# Editing a nanobody against an HMG box protein

The target is an HMG box domain-containing protein from Diversispora, possibly a single domain of it: MDLQTRANNLLINLNIHPPPNIENVINSKNFKKSSRRHGNYTGFKLLRFNVANKSKLLGENNPFIISKISNFLWENSTKREKSEYIDLAKRIKALLRNKKMTIP

The starting nanobody, numbered sequentially like the target, is: QVQLQESGGGLVQAGGSLRLSCAGSGRTEGTRHTAWFRQAPGKEREFVSSINFRTGKTVYRDSVKGRFTIARDNAANAVYLQMNSLKPEDTAVYYCAAPDRTGYNGYWGQGTQVTVSS

Predicted complex (target, then binder):
Amino acid sequence: MDLQTRANNLLINLNIHPPPNIENVINSKNFKKSSRRHGNYTGFKLLRFNVANKSKLLGENNPFIISKISNFLWENSTKREKSEYIDLAKRIKALLRNKKMTIP
Amino acid sequence: QVQLQESGGGLVQAGGSLRLSCAGSGRTEGTRHTAWFRQAPGKEREFVSSINFRTGKTVYRDSVKGRFTIARDNAANAVYLQMNSLKPEDTAVYYCAAPDRTGYNGYWGQGTQVTVSS
């Protein structure tokens, strides 16, 4: 099955709005593995994280397909839908920053 | 729950035209896309075209660009695929599909046969 067909099959089957709960993100193995660099999470990066996780459940692990679909879904999300991911990213940044800044 | 139903297939000579219709999509705010796929005998199913209901943005497989047009009829809650300059390699069963609200399985129609003779 060619890449265009695989990508568009994901578009038919994925539901990535609203974003996942913060606990589900920060406690996941894939997030811990990818998050050794803190502080630069964006709404788009969290959307891509959600796309990657759900794509894996549908049997798709190709990073080029996941990136292509993530770009498409982000560009075609409403302002409100994007803001939900942006707000999640801000909450994660604040949580991670507070752990680093707990010493007076 | 509404099932998708394709119509408009048939036999046509090369260079001819057909218009496929996909009826029966839901009206929920969760519906984002409708897409056409096709499957020729002995081949894997392949993407043909899609339309995003929120933006109106369309996507086409490279081999059909300029020949096929996807559009939505909002009044009829249907999507159609206008196929012009048909080639024998367009011969396939054509399926329409749309996502469900859960995002794990799409709704698929039963398919409509398109046969393009030389």

None of these binders has been made or assayed; every structure and binding effect is a prediction.

## Trial 1

Q: What do P99A, G103P and N105D, all in the nanobody's CDR3, do to the starting design?

A: Together they are expected to hurt. The edits move a rigid proline along the loop and add a negative charge, but neither design settles into a reliable pose, so contacts cannot explain the difference. The starting design remains the parent sequence, the best so far.

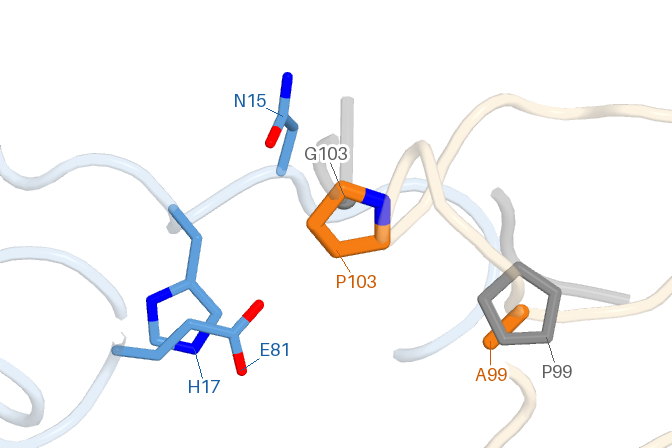
G103P and P99A near target N15, H17 and E81, with old side chains gray, new ones orange and target residues blue. Dashes in these pictures mark polar contacts in a single prediction; some don't hold up in repeat predictions, and the text doesn't count them.

## Trial 2

Q: How do the CDR3 edits R101L, G103V and Y104N fare?

A: They are predicted to be beneficial, and all three enter the parent sequence. A credible pose emerges, with binder L101 grazing target N13, L14 and N15, while V103 and N104 make no consistent contact. Removing a charge or restricting the loop's flexibility may help it settle, but no edit can be singled out.

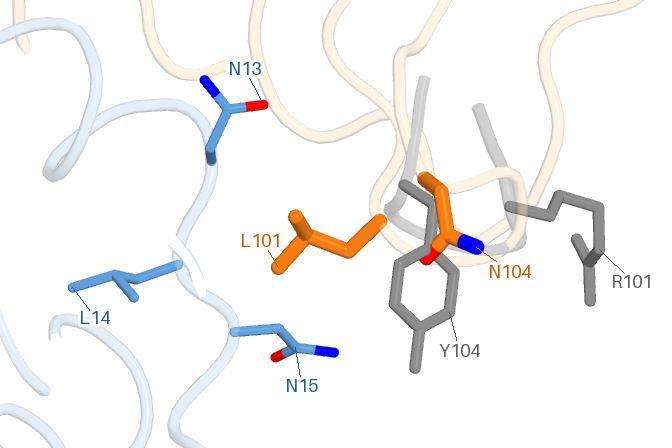
Y104N and R101L beside target N13, L14 and N15.

## Trial 3

Q: What follows from R32A in CDR1 with S50E in CDR2?

A: The nanobody is much less likely to bind, by the model. In the parent sequence, R32 forms a salt bridge with target E81, and S50 lightly touches target I12. The variant has no dependable pose. Either losing the charge pair or placing a carboxylate beside a hydrophobic residue could be responsible.

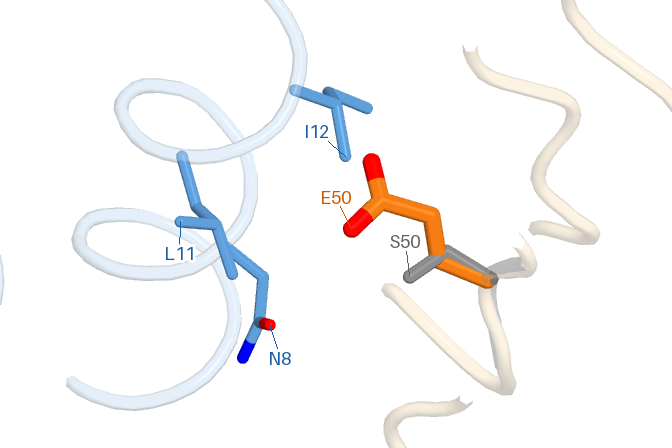
S50E near target N8, L11 and I12.

## Trial 4

Q: What does the CDR1 edit R32S do alone?

A: It is expected to hurt greatly, and is dropped. Serine has neither the reach nor the charge to pair with target E81, and the pose again becomes uncertain. Losing this arginine is enough by itself, which suggests that it anchors the complex at this stage.

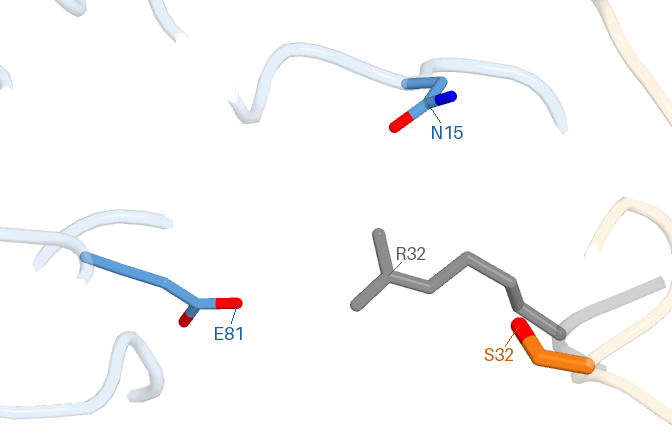
R32S with target N15 and E81.

## Trial 5

Q: How does P99I, in CDR3, compare with the parent sequence?

A: The edit is predicted to be strongly deleterious. Binder P99 rests against target I12, whereas the isoleucine variant finds no reliable pose. Both side chains are nonpolar, so proline's compact shape or its restraint on the backbone probably matters. P99 stays.

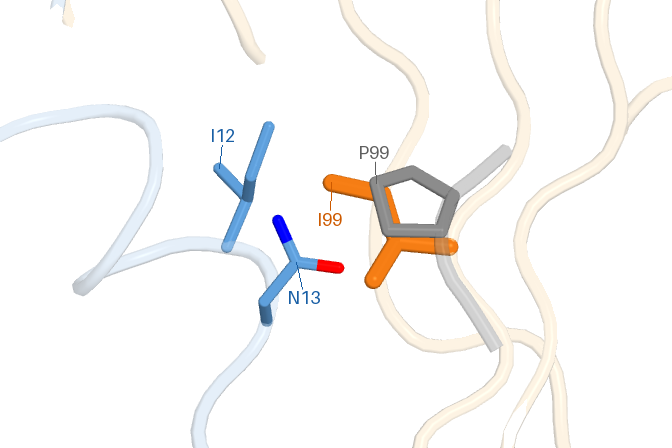
P99I next to target I12 and N13.

## Trial 6

Q: What is the effect of H33V in CDR1?

A: Binding is less likely, by the model, and the edit is set aside. Binder H33 lies against target I12, while valine meets target L11 instead. Elsewhere, binder E44 gains contact with target M1, and binder N52 hydrogen-bonds to target N76. These gains leave the decline unexplained, though valine may be too short for this site.

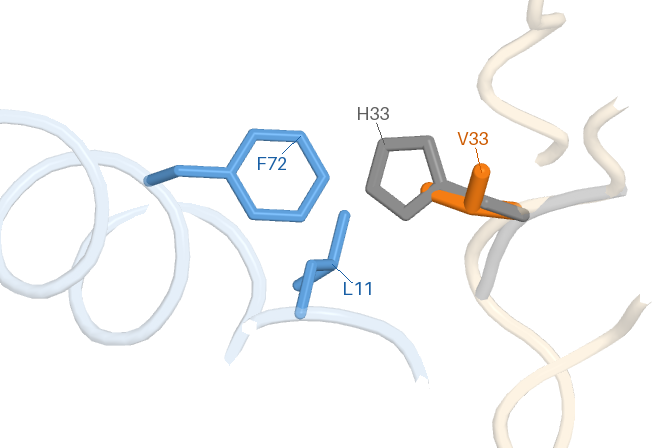
H33V with target L11 and F72.

## Trial 7

Q: What happens with A35I in CDR1 and N104P in CDR3?

A: This pair is expected to help greatly, and both edits join the parent sequence. Binder A35 only brushes target I12, but the larger isoleucine sits against target N8. Position 104, previously without a lasting contact, now presses on target N15, and binder P99 gains target L11.

The E44 and N52 contacts from trial 6 reappear, so they alone are unlikely to explain the gain. Isoleucine may fill a gap while proline stiffens the loop, but their contributions cannot be separated.

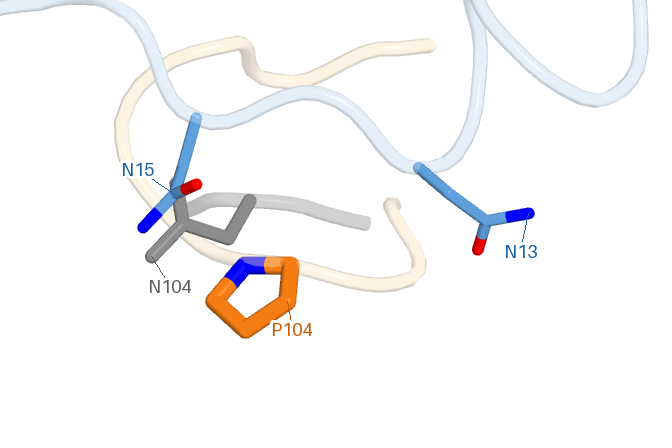
N104P beside target N13 and N15.

## Trial 8

Q: What comes of combining H33F in CDR1, R54E in CDR2 and N105Y in CDR3?

A: The combination is predicted to be highly deleterious and is not kept. Binder H33 now contacts target L11 and F72; phenylalanine retains only F72, and binder P99 also loses L11. Reversing the charge at 54 ends its faint contacts with target N76 and T78. Y105, like the asparagine, just skims target I12 and N13. Poorer packing around L11 is one possible cause.

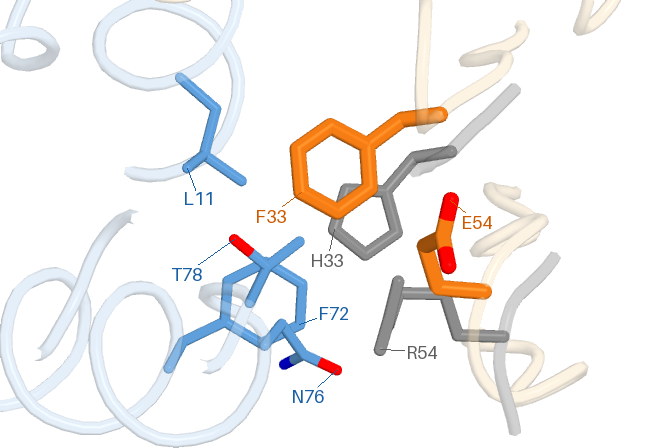
H33F and R54E among target L11, F72, N76 and T78.

## Trial 9

Q: How do N52A in CDR2 and N105G in CDR3 affect the design?

A: They are predicted to be neutral, so the parent sequence stands. Binder position 52 trades its hydrogen bond to target N76 for packing against F72. G105 goes beyond the asparagine's light touch, using its backbone to hydrogen-bond with target N13 and the backbone of I12. Binder R54 gains a hydrogen bond to the target's S77 backbone and packs against S77 and T78, while binder E44 loses target M1. Gains and losses may cancel.

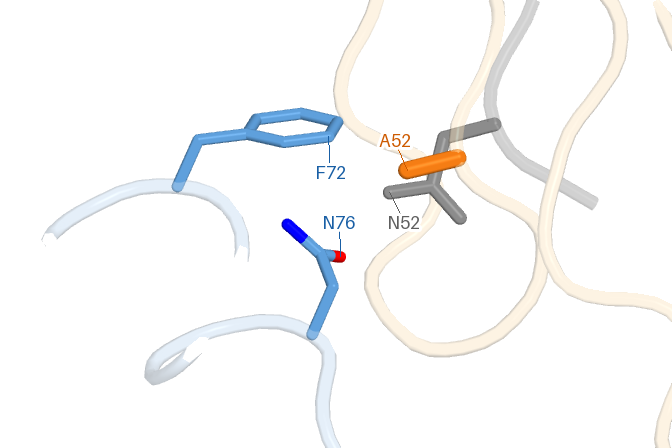
N52A near target F72 and N76.

## Trial 10

Q: What does H33L do in CDR1?

A: It makes binding more likely, by the model, and is carried forward. Leucine contacts target L11 and F72 just as histidine does, and binder P99 actually loses L11. The benefit therefore probably lies in the quality of fit: leucine suits these hydrophobic neighbours better than a polar ring, and reaches further than the valine tried on an earlier parent sequence.

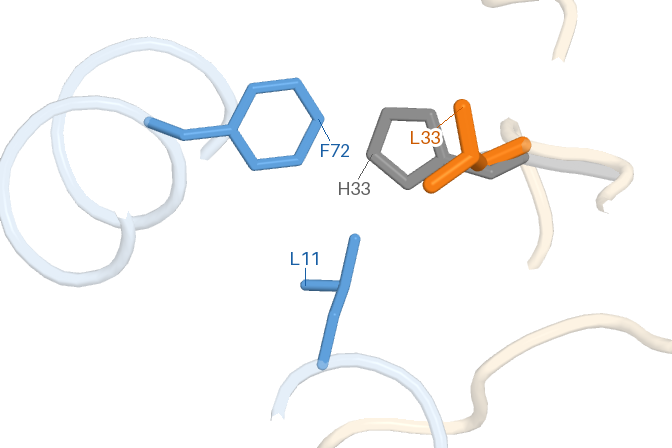
L33 in place of H33, with target L11 and F72.

## Trial 11

Q: How does the design respond to L101G in CDR3?

A: No real change in binding is expected, and L101 stays. Glycine loses leucine's packing against target L73 but preserves the backbone hydrogen bonds with target I16 and H17. The main chain thus seems to do much of the work here. New contacts may also compensate: binder R27 forms a salt bridge with target E81, binder E29 meets target T78, and binder P99 regains target L11.

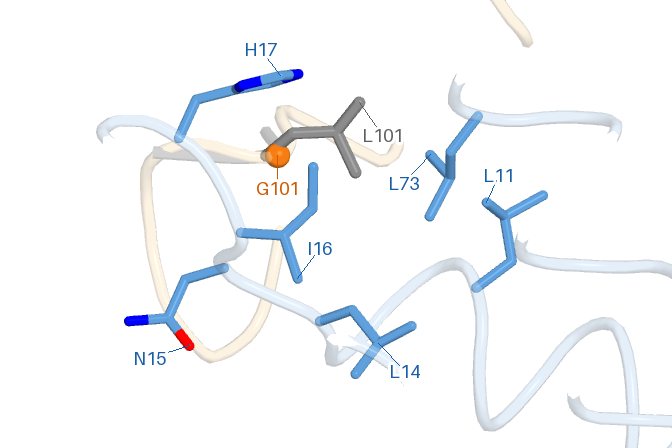
L101G amid target L11, L14, N15, I16, H17 and L73.

## Trial 12

Q: What is the result of V59L in CDR2?

A: The model finds binding about equally likely, and the edit is not adopted. Binder V59 barely reaches target Q4, and leucine makes no persistent contact. A conservative swap at the interface's edge seems to have little to gain or lose.

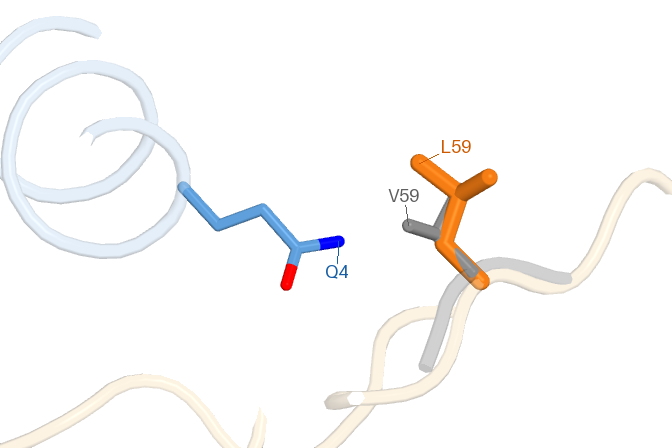
V59L near target Q4.

## Trial 13

Q: What do N52F in CDR2 and P104L and N105G in CDR3 do together?

A: They are expected to hurt considerably, leaving the parent sequence unchanged. Binder F52 lies against target F72 and N76 but cannot make asparagine's hydrogen bond. L104 only grazes target N13 and N15, where proline sits firmly on N15. G105 stays in light contact with target I12 and N13, without the bonds seen in trial 9. Binder R54 gains a hydrogen bond to the target's E75 backbone.

Since trial 9 tolerates losing both asparagines, the bulk of F52 or the loss of proline is the likelier cause.

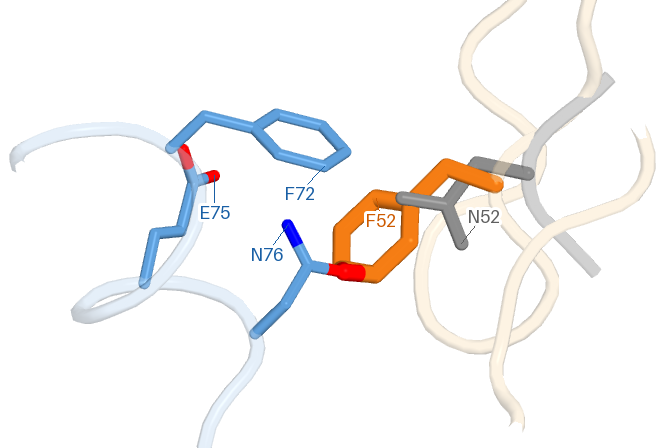
N52F beside target F72, E75 and N76.

## Trial 14

Q: How do L33M in CDR1, R54H in CDR2 and N105L in CDR3 fare?

A: The model makes this variant less likely to bind, and it is discarded. Binder M33 keeps target L11 and F72, and L105 brushes target I12 and N13 as asparagine does. Binder R54 packs against target N76, whereas the shorter histidine just touches E75 and N76. Binder N52 gains target F72. Weaker packing at 54 or methionine's flexibility could contribute, but neither is isolated.

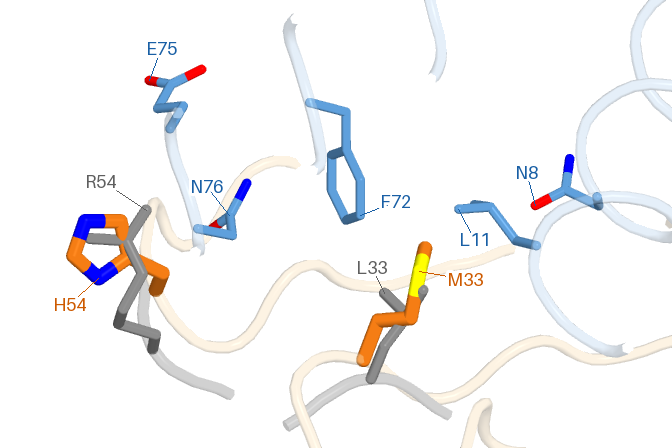
L33M and R54H with target N8, L11, F72, E75 and N76.

## Trial 15

Q: What is the effect of L101I, P104Q and G106F, all in CDR3?

A: A strongly deleterious effect is predicted, so none is retained. The variant has no trustworthy pose. In the parent sequence, L101 bonds to the backbone of target I16 and H17 and contacts L73, P104 rests on target N15, and G106 makes a backbone hydrogen bond with target I12. Branching near the backbone at 101, lost rigidity at 104 or bulk at 106 could each disturb this arrangement.

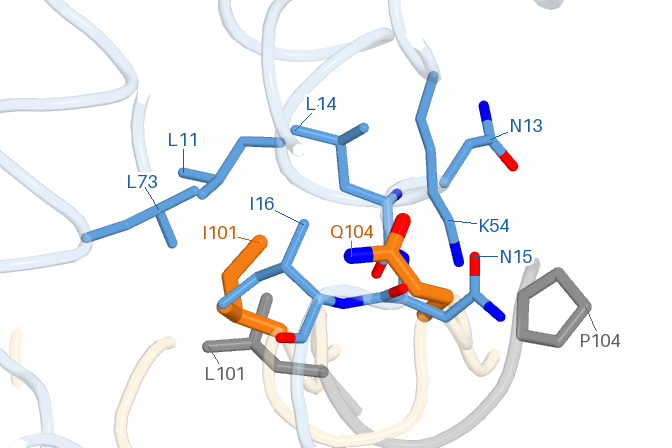
L101I and P104Q near target L11, N13, L14, N15, I16, K54 and L73.

## Trial 16

Q: What happens with N52R in CDR2 plus D100E and G106R in CDR3?

A: These edits are expected to hurt badly and are not carried forward. Binder R52 lies against target F72 instead of hydrogen-bonding to N76. Neither acid at 100 contacts the target consistently. R106 loses glycine's backbone bond with target I12 and only skims N13. Binder P99 regains target L11, but binder Y60 loses its backbone hydrogen bond to target Q4. As in trial 15, a side chain at 106 may prevent close approach, though the accompanying edits leave this uncertain.

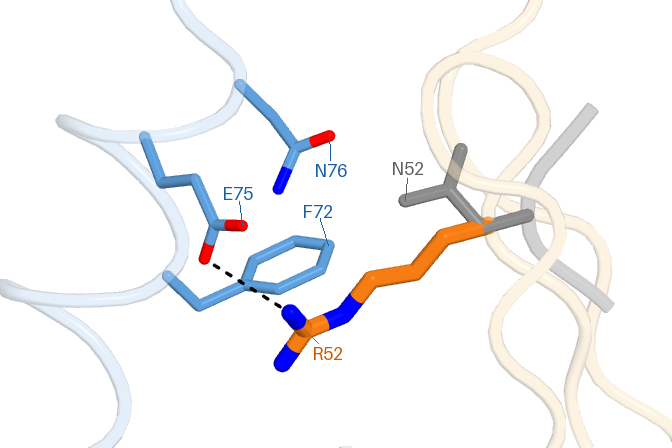
N52R near target F72, E75 and N76.

## What this target wants

The best design is the parent sequence from trial 10: QVQLQESGGGLVQAGGSLRLSCAGSGRTEGTRLTIWFRQAPGKEREFVSSINFRTGKTVYRDSVKGRFTIARDNAANAVYLQMNSLKPEDTAVYYCAAPDLTVPNGYWGQGTQVTVSS

It carries H33L, A35I, R101L, G103V and Y104P. It has a confidently modelled interface and is predicted to be much more likely to bind than the starting design.

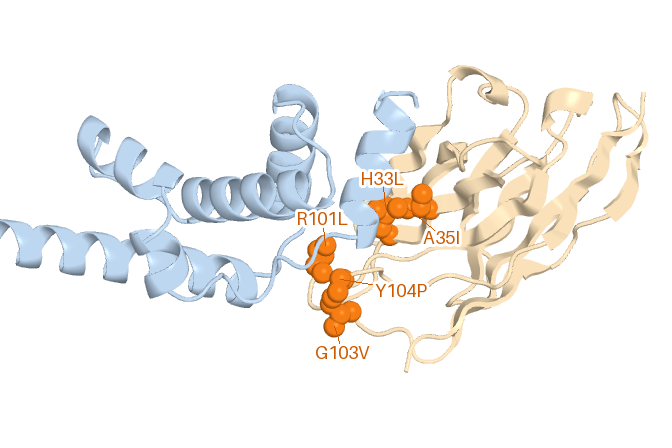
The final complex, with the target pale blue, the binder pale orange and side chains that differ from the start as orange spheres.

The predictions favor nonpolar cover for the target's helical residues: leucine at binder position 33 against L11 and F72, binder I35 and F37 against N8, and binder A97, P99 and W108 around I12. The framework extends the interface, with F47 against target Q4, T5 and N8, Y60 hydrogen-bonding to target Q4, and R61 pairing with target D2.

They also favor a CDR3 shaped for backbone hydrogen bonds, from position 101 to target I16 and H17 and from G106 to target I12, with P104 resting on target N15. Position 101 tolerates leucine or glycine. Around target N76, they favor keeping binder R32, which now bonds to that residue's backbone, along with R54 and a small residue such as asparagine at 52.

The edits most clearly predicted to hurt, each tried alone on an earlier parent sequence, are R32S, P99I and H33V. Large side chains at 52 or 106 and replacements of P104 or R54 also appear best avoided, although that evidence comes only from combined edits.